The surface that the binder covers on this target, an F5/8 type C domain-containing protein from Bilateria, is made mostly of loops, with short stretches of strand and helix among them. It mixes aromatic and aliphatic side chains with amides and charged groups. The binder is a 93-residue minibinder, and its starting version cannot be placed on the target with confidence. Every structure and binding effect here comes from computation, so each is presumably a reasonable guess and none is a measurement.

Target sequence: MGHKVDLRSALKSCTVSSVQNRDVKQFSKKHLFDNDLETCWSSDQGSPQWIQLSFKDEETFSNLVLQFQGGFVGSDCCITCGEKDVFPFYPEDNNSIQTFKLPENFRGTDFKIVFNASTDFFGRIVLYGLWLETCDNSC

Starting binder sequence: GKKVRAEFIVDKSDPFDRNIKYLFSGYLDDQRKLGPGIKSVKFTDKEDSYIYDIKFNPDEESGGLGDEQFKILLAYLEKLKKHYKIIVLAEDN

This is the structural model for those sequences.
């Protein structure tokens, strides 16, 4: 039982490794948070690709939720919190919304999602959405 | 050498299918820029679909793809068939 955090209000900043052909109008990181299947973040070619999230205040998350474009899905993925913990997750190569349970007390202000490889031959990642969920007080 | 062509048949009504077009053409103002490993793209606009006819390193002065690159490219296109309607034309001379 989790609740999606309003990332547009909670984030201090968001950076990404690359944007396809540097076309920020069409493929920028802002499309990760607009809940629109017509828009996406699309990386440039190469590996690794990553998303860095810095929050205004300390956050604790229970789930990472991602929706990729099938054929351009991260493989060999991890999420980190701060500098120490590397938590791997394994997306399926499809268009579905996928939820990845995070370790207990996954807490901090700086989170990084790393896609060390992609199901795309050229290393590209295409994401329609990124969400982070908290447990309610009854977890 | 070895040559690979693919025809991507994109359903205009499916938003996931329509997004494939952006992977072939990273437009920079008035200048088209082809995606990685793409030599040429021919676009056809039909009533219910877009057709992208793609050459992936045509056999010309370089003699085509090497054996390993050819195998990897075919495997990649086969995986993409799970998500897109693709007709692959491969030639091994």
């Amino acid at each position: 039982m989790g609740h999606k955090v309003d990332l547009r209000s909670a984030l201090k900043s968001c950076t990404v490794s690359s944007v396809q052909n540097r076309d920020v109008k069409q493929f920028s990181k802002k499309h990760l948070f607009d809940n629109d299947l017509e828009t996406c973040w699309s990386s440039d070619q190469g590996s690794p690709q990553w998303i860095q999230l810095s929050f205004k205040d300390e956050e604790t998350f229970s789930n990472l939720v991602l929706q990729f474009q099938g054929g351009f899905v991260g493989s060999d993925c991890c999420i980190t919190c701060g500098e120490k913990d590397v938590f791997p997750f394994y997306p399926e190569d499809n268009n579905s919304i996928q939820t990845f349970k995070l370790p207990e007390n996954f807490r901090g202000t700086d989170f990084k999602i790393v896609f060390n490889a992609s199901t795309d031959f050229f290393g590209r990642i295409v994401l329609y959405g990124l969400w982070l969920e908290t447990c309610d007080n009854s977890c | 050498g070895k040559k690979v062509r693919a025809e991507f048949i994109v359903d205009k009504s499916d938003p996931f299918d329509r997004n494939i077009k952006y992977l072939f053409s990273g437009y920079l103002d008035d200048q088209r820029k082809l995606g990685p490993g793409i030599k040429s793209v021919k676009f056809t606009d039909k009533e219910d679909s877009y057709i992208y006819d793609i050459k992936f390193n045509p056999d010309e002065e370089s003699g085509g793809l090497g054996d390993e690159q050819f195998k990897i490219l075919l495997a990649y296109l086969e995986k993409l068939k799970k998500h897109y309607k693709i007709i692959v034309l491969a030639e091994d001379n």

Each trial is compared with the baseline, the best design so far.

## Trial 1: L23V

L23V shortens Leu23 in the binder's first helix, which has no assignable contacts yet. The predicted outcome is a wash. The placement stays uncertain with valine, so the trial says little about this position.

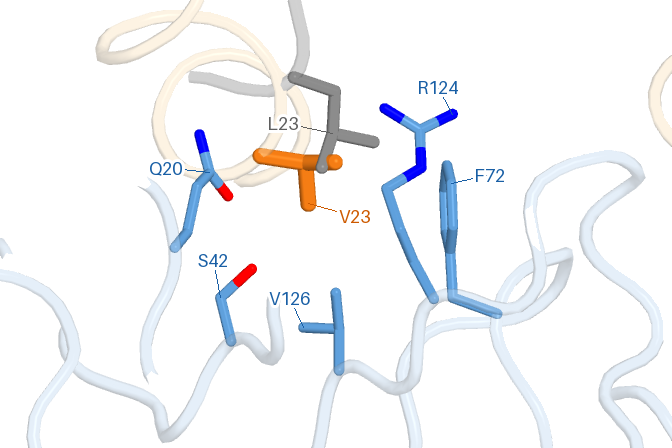
L23V near target Gln20, Ser42, Phe72, Arg124 and Val126, with the old side chain gray, the new one orange and target residues blue. Each close-up shows one of several predicted models, with close polar atoms joined by dashes; the text goes by what most predictions agree on, which may be fewer bonds.

## Trial 2: L34K

L34K puts a charge in the same helix, where Leu34 likewise has no known partner. Probably, the replacement leaves the binder binding far more tightly, and it enters the baseline. A credible complex emerges, although Lys34 only grazes target Gln45. So slight a contact does not explain the gain; removing an exposed hydrophobic group may disfavor competing placements.

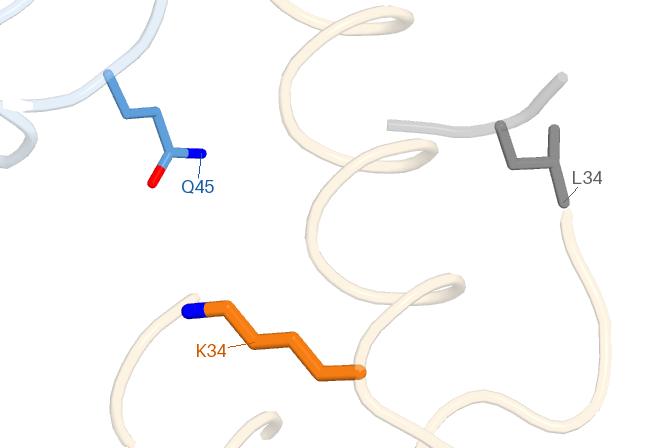
L34K near target Gln45, with the old binder laid onto the new pose.

## Trial 3: L23V

L23V returns on the new baseline, where Leu23 rests against target Gln69, Phe72 and Val126 and its backbone hydrogen-bonds to Arg124. The modeled complex suggests that the replacement greatly loosens binding. Valine keeps all of these except Gln69, while binder Lys33 loses its hydrogen bond to target Asn21. The shorter side chain probably fills the site less well, a defect that could not show without a defined placement.

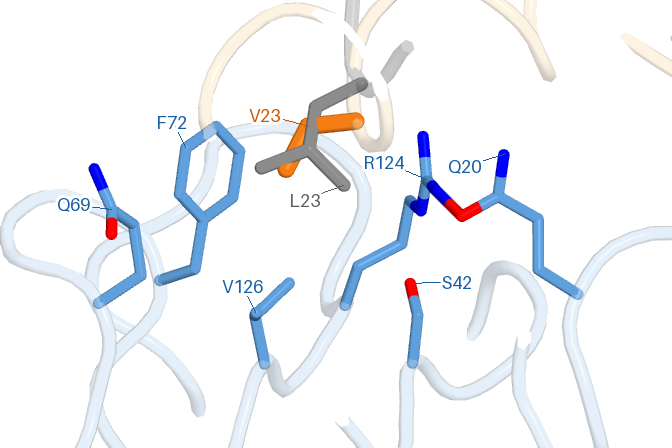
L23V with target Gln20, Ser42, Gln69, Phe72, Arg124 and Val126.

## Trial 4: K42E

K42E reverses the charge of Lys42, a residue of the binder's second strand with no lasting target contact. Predicted affinity shows no real departure from the baseline. Glutamate also finds no partner, which probably explains the indifference.

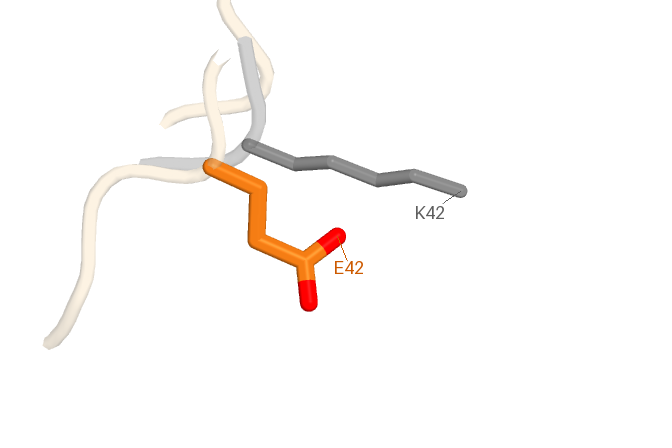
K42E, with no target residue close enough to draw.

## Trial 5: K79Q

K79Q neutralizes Lys79, which lies in the binder's second helix against target Phe121. Once it is in the sequence, affinity is expected to be higher, and it is carried forward. Gln79 keeps that packing and adds hydrogen bonds to the backbone of target Thr119 and Phe121, while binder Tyr76 meets Asp120. An amide can both donate and accept hydrogen bonds, which probably suits this loop's exposed backbone.

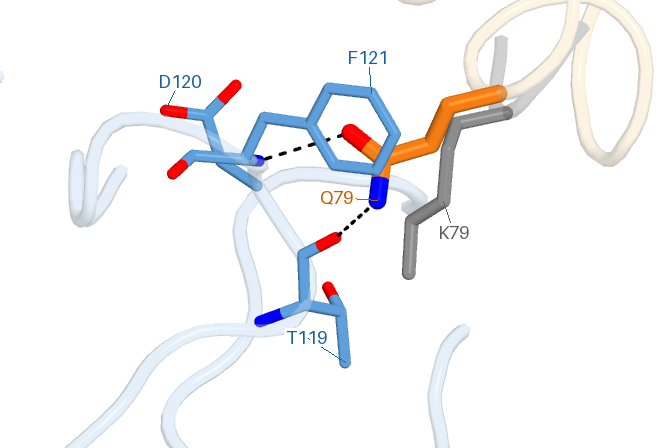
K79Q with target Thr119, Asp120 and Phe121.

## Trial 6: Y22P+L23I

Y22P+L23I alters neighbors in the first helix: Tyr22 touches target Gln26 and Phe27, and Leu23 touches Gln69, Phe72 and Val126. The modeled association seems to hold, and the baseline stays. Isoleucine retains all three partners. Pro22 keeps Phe27 and exchanges Gln26 for a backbone hydrogen bond to target Gln20, plausibly an even trade.

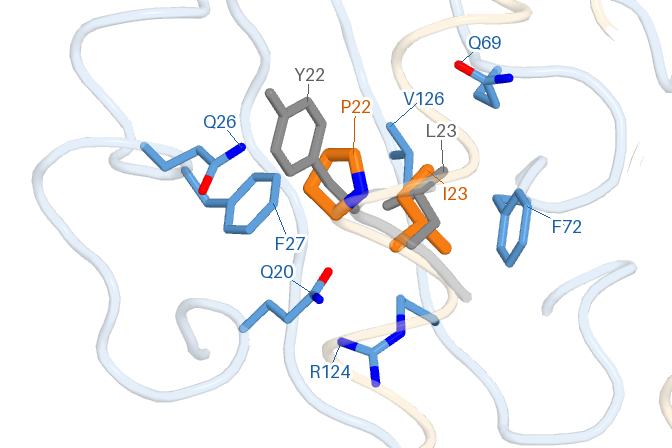
Y22P+L23I with target Gln20, Gln26, Phe27, Gln69, Phe72, Arg124 and Val126.

## Trial 7: L89E

L89E introduces an acid into the binder's fourth strand, where Leu89 makes no regular contact with the target. The computed outcome is a large loss. Glu89 makes none either, yet the binder's first helix loses contacts with target Leu37, Gln69 and Val126. Leu89 may support the binder's fold, in which case a charge there could disturb the helix from a distance.

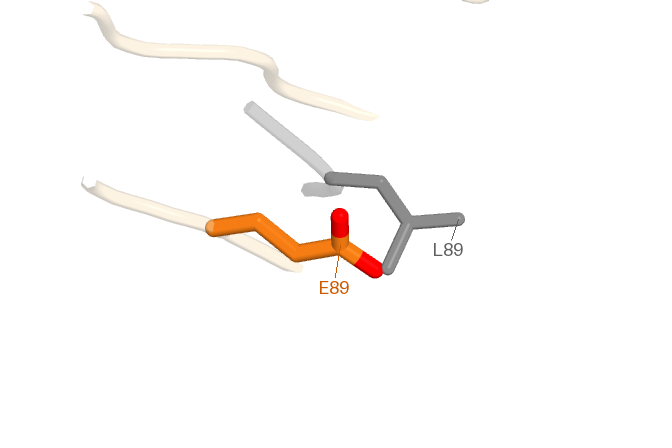
L89E, with no target residue within drawing range.

## Trial 8: F16A+A75F

F16A+A75F removes one ring and adds another. Binder Phe16 nestles among target Leu37, Gln67, Gln69, Asn95 and Tyr128, with a backbone hydrogen bond to Gln69; Ala75 just brushes Phe121. Probably, the pair leaves the binder binding less tightly. Ala16 keeps only Tyr128 and the hydrogen bond. Phe75 settles against Phe121, but binder Gln79 loses its hold on that residue. Either the vacated space or competition for Phe121 could be responsible.

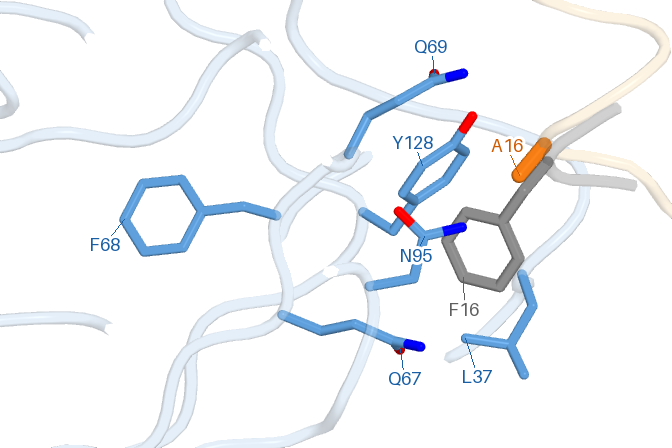
F16A with target Leu37, Gln67, Phe68, Gln69, Asn95 and Tyr128.

## Trial 9: Y52F

Y52F removes the hydroxyl of Tyr52, which sits off the interface in the binder's third strand. The modeled complex suggests that binding does not change. Phe52 also stays clear of the target, and the ring alone probably meets any structural need.

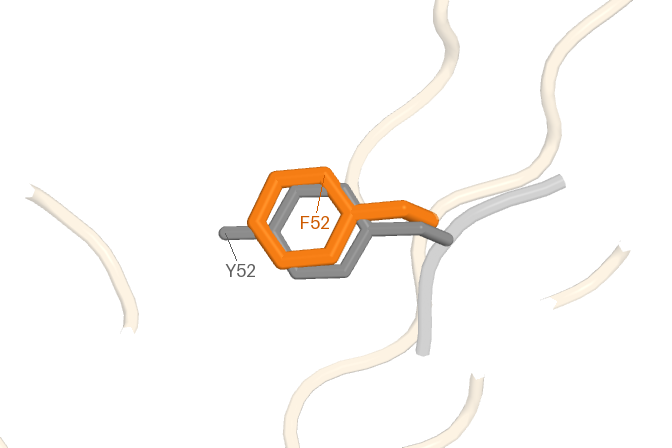
Y52F, with no target residue near enough to show.

## Trial 10: Y22P

Y22P alone replaces the binder tyrosine that leans on target Gln26 and Phe27. Predicted affinity stays level with the baseline, which is retained. Proline again touches Phe27 and makes a backbone hydrogen bond to Gln20, so the large aromatic side chain appears dispensable.

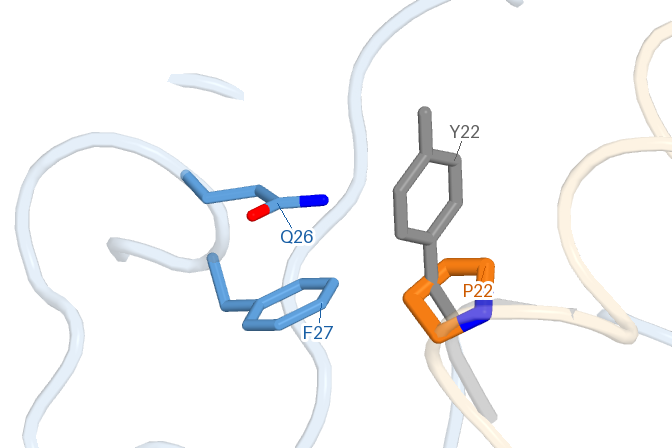
Y22P with target Gln26 and Phe27.

## Trial 11: R18L

R18L replaces Arg18 of the first helix, which forms a salt bridge with target Glu38. With leucine in the sequence, affinity is expected to be much lower. The binder can no longer be placed reliably. Leucine cannot pair with a carboxylate, so the bridge probably helps fix the helix in position.

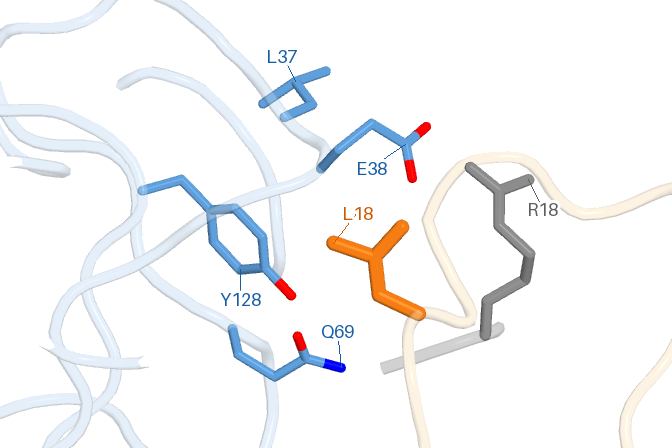
R18L laid onto the earlier design's pose, with target Leu37, Glu38, Gln69 and Tyr128.

## Trial 12: L23I+F70Y

L23I+F70Y changes binder Leu23, seated on target Gln69, Phe72 and Val126, and Phe70, a second-helix residue with no steady partner on the target. The modeled association seems to deteriorate sharply. The binder shifts, Ile23 keeps only Phe72 of the three, and binder Asn19 loses its hydrogen bond to Gln69. Tyr70 stays off the target. Since isoleucine was tolerated beside Pro22, its fit may depend on context.

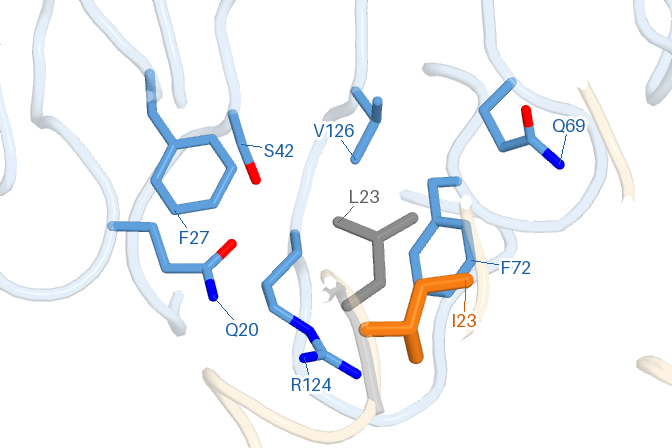
L23I with target Gln20, Phe27, Ser42, Gln69, Phe72, Arg124 and Val126.

## Trial 13: F70Y

F70Y alone adds a hydroxyl to binder Phe70, away from the interface. The predicted outcome is neither gain nor loss. Tyr70 again engages nothing on the target, so the preceding decline probably arises from Ile23 or from the combination.

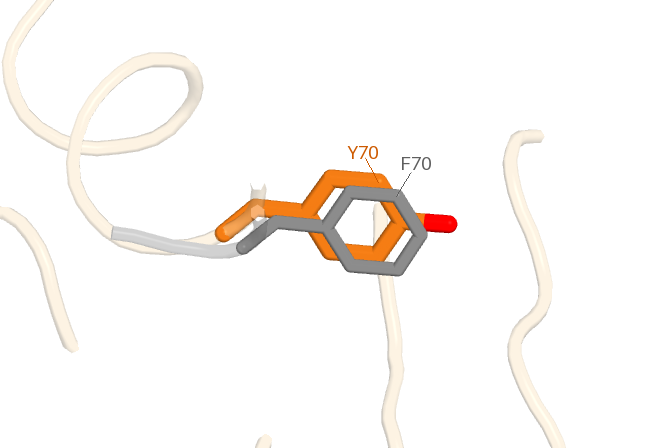
F70Y, with no target residue close enough to appear.

## Trial 14: P15V

P15V replaces Pro15, which meets target Leu37 from the binder's first helix. Probably, it leaves the binder binding just as tightly, and proline stays. Valine touches both Leu37 and Glu38, suggesting that either small nonpolar side chain serves.

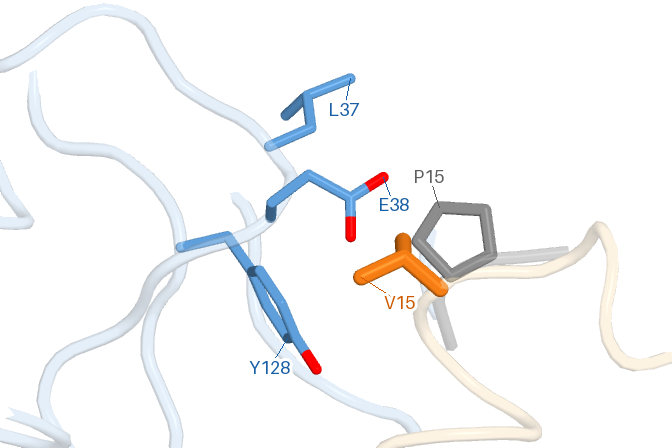
P15V with target Leu37, Glu38 and Tyr128.

## Trial 15: F16Y

F16Y adds a hydroxyl to the binder ring surrounded by target Leu37, Gln67, Gln69, Asn95 and Tyr128. The modeled complex suggests much looser binding. Tyr16 hydrogen-bonds to Gln67 but loses Leu37 and Gln69, including the backbone hydrogen bond. Accommodating the hydroxyl probably displaces the ring, costing more than the new bond returns.

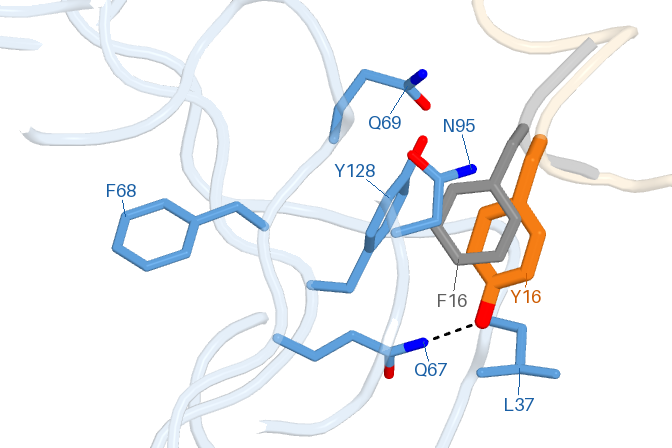
F16Y with target Leu37, Gln67, Phe68, Gln69, Asn95 and Tyr128.

## Trial 16: D30T

D30T removes the charge of Asp30, a first-helix residue in glancing contact with target Asn21, Gln45 and Arg124. Computed affinity matches the baseline, so aspartate remains. Thr30 gains a hydrogen bond to Asn21, but such a bond may be worth little where water can take its place.

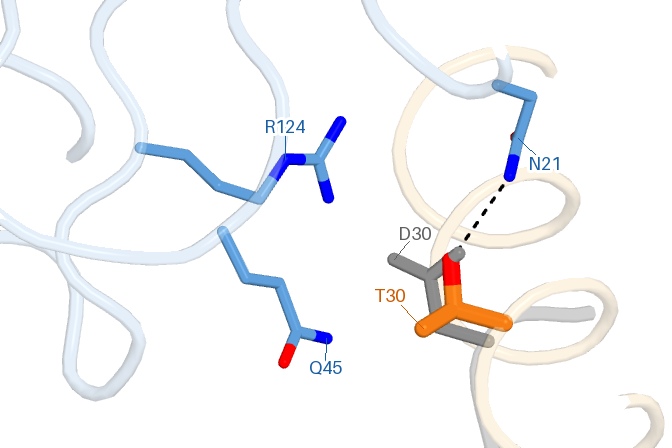
D30T with target Asn21, Gln45 and Arg124.

## Trial 17: Y22P+S25D

Y22P+S25D replaces binder Tyr22, lying against target Gln26 and Phe27, and Ser25, which has no persistent target contact. With both in the sequence, affinity is expected to be higher, and both join the baseline. Pro22 makes its backbone hydrogen bond to Gln20, while Asp25 finds no partner. Y22P alone was neutral, which points to Asp25 or to the pairing, but the contacts do not reveal why.

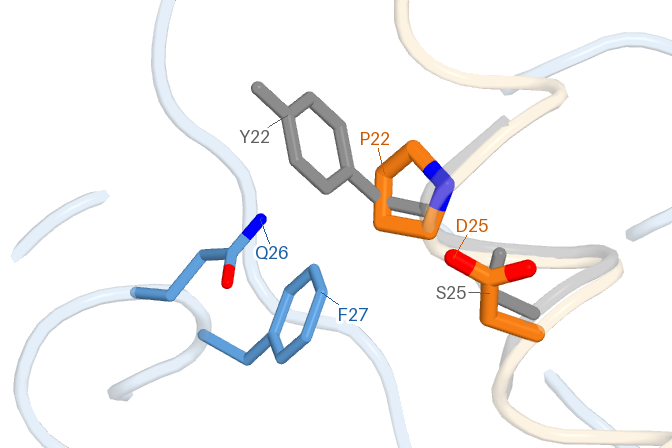
Y22P+S25D with target Gln26 and Phe27.

## Trial 18: F16L

F16L substitutes an aliphatic side chain for binder Phe16, now touching target Leu37, Gln69, Asn95 and Tyr128. The modeled association seems to weaken greatly. Leu16 keeps only Asn95 and Tyr128, and binder Asn19 and Leu23 also lose Gln69. Hydrophobicity alone appears insufficient: the flat phenyl ring probably seats the whole helix.

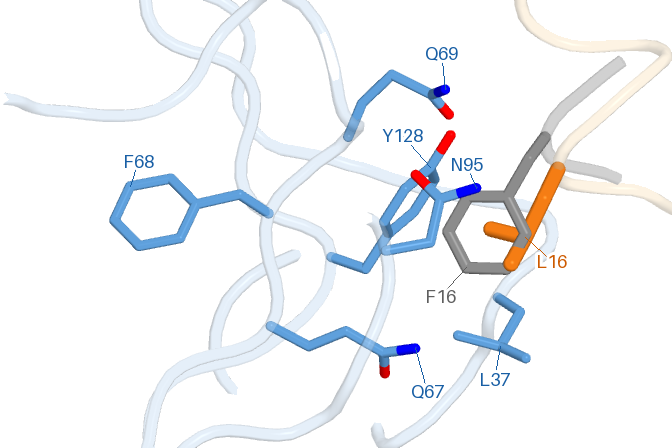
F16L with target Leu37, Gln67, Phe68, Gln69, Asn95 and Tyr128.

## Trial 19: L23V+L80V

L23V+L80V shortens two binder leucines. Leu23 contacts target Gln69, Phe72, Val126 and, through its backbone, Arg124; Leu80, in the second helix, skims Phe72. The predicted outcome is a heavy loss. Val23 retains only Phe72, Val80 leaves the target, and binder Tyr76 loses Phe121 and Arg124. This fits the earlier cost of Val23, although the share due to Val80 is unknown.

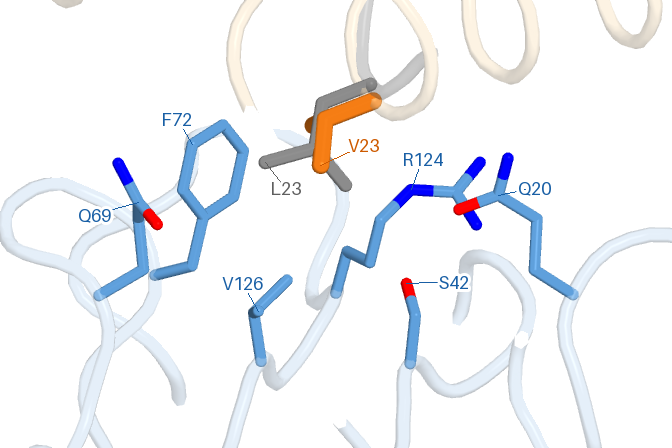
L23V with target Gln20, Ser42, Gln69, Phe72, Arg124 and Val126.

## What the predictions favor

The best design carries Y22P+S25D+L34K+K79Q. It has a confidently modeled interface and is predicted to bind far better than the start.

Final binder sequence: GKKVRAEFIVDKSDPFDRNIKPLFDGYLDDQRKKGPGIKSVKFTDKEDSYIYDIKFNPDEESGGLGDEQFKILLAYLEQLKKHYKIIVLAEDN

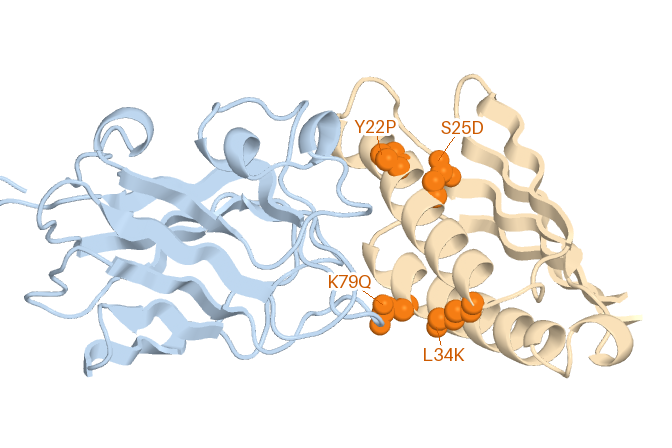
The final complex, with the target pale blue, the binder pale orange and the side chains that differ from the start as orange spheres.

On the binder's first helix, the predictions favor phenylalanine at 16 against target Leu37, Gln69, Asn95 and Tyr128, arginine at 18 opposite Glu38, and leucine at 23 against Gln69, Phe72 and Val126. Binder Asn19 adds hydrogen bonds to Gln69 and Tyr128. Lysine is preferred to leucine at 34, and Pro22 with Asp25 is favored for reasons that remain unclear.

On the second helix, they favor a neutral amide at 79, bonded to the backbone at target Phe121. Binder Tyr27, Ile72 and Tyr76 cover target Phe122, and binder His83 and Tyr84 hydrogen-bond to the loop from Gln69 to Gly71, though none of these five was varied.

The predictions argue against tyrosine or leucine at binder position 16, valine and in some contexts isoleucine at 23, leucine in place of the salt bridge at 18, and an acid at 89. Positions 15, 30, 42, 52 and 70 tolerate the single replacements tried, and a new hydrogen bond is a poor bargain when it costs established packing.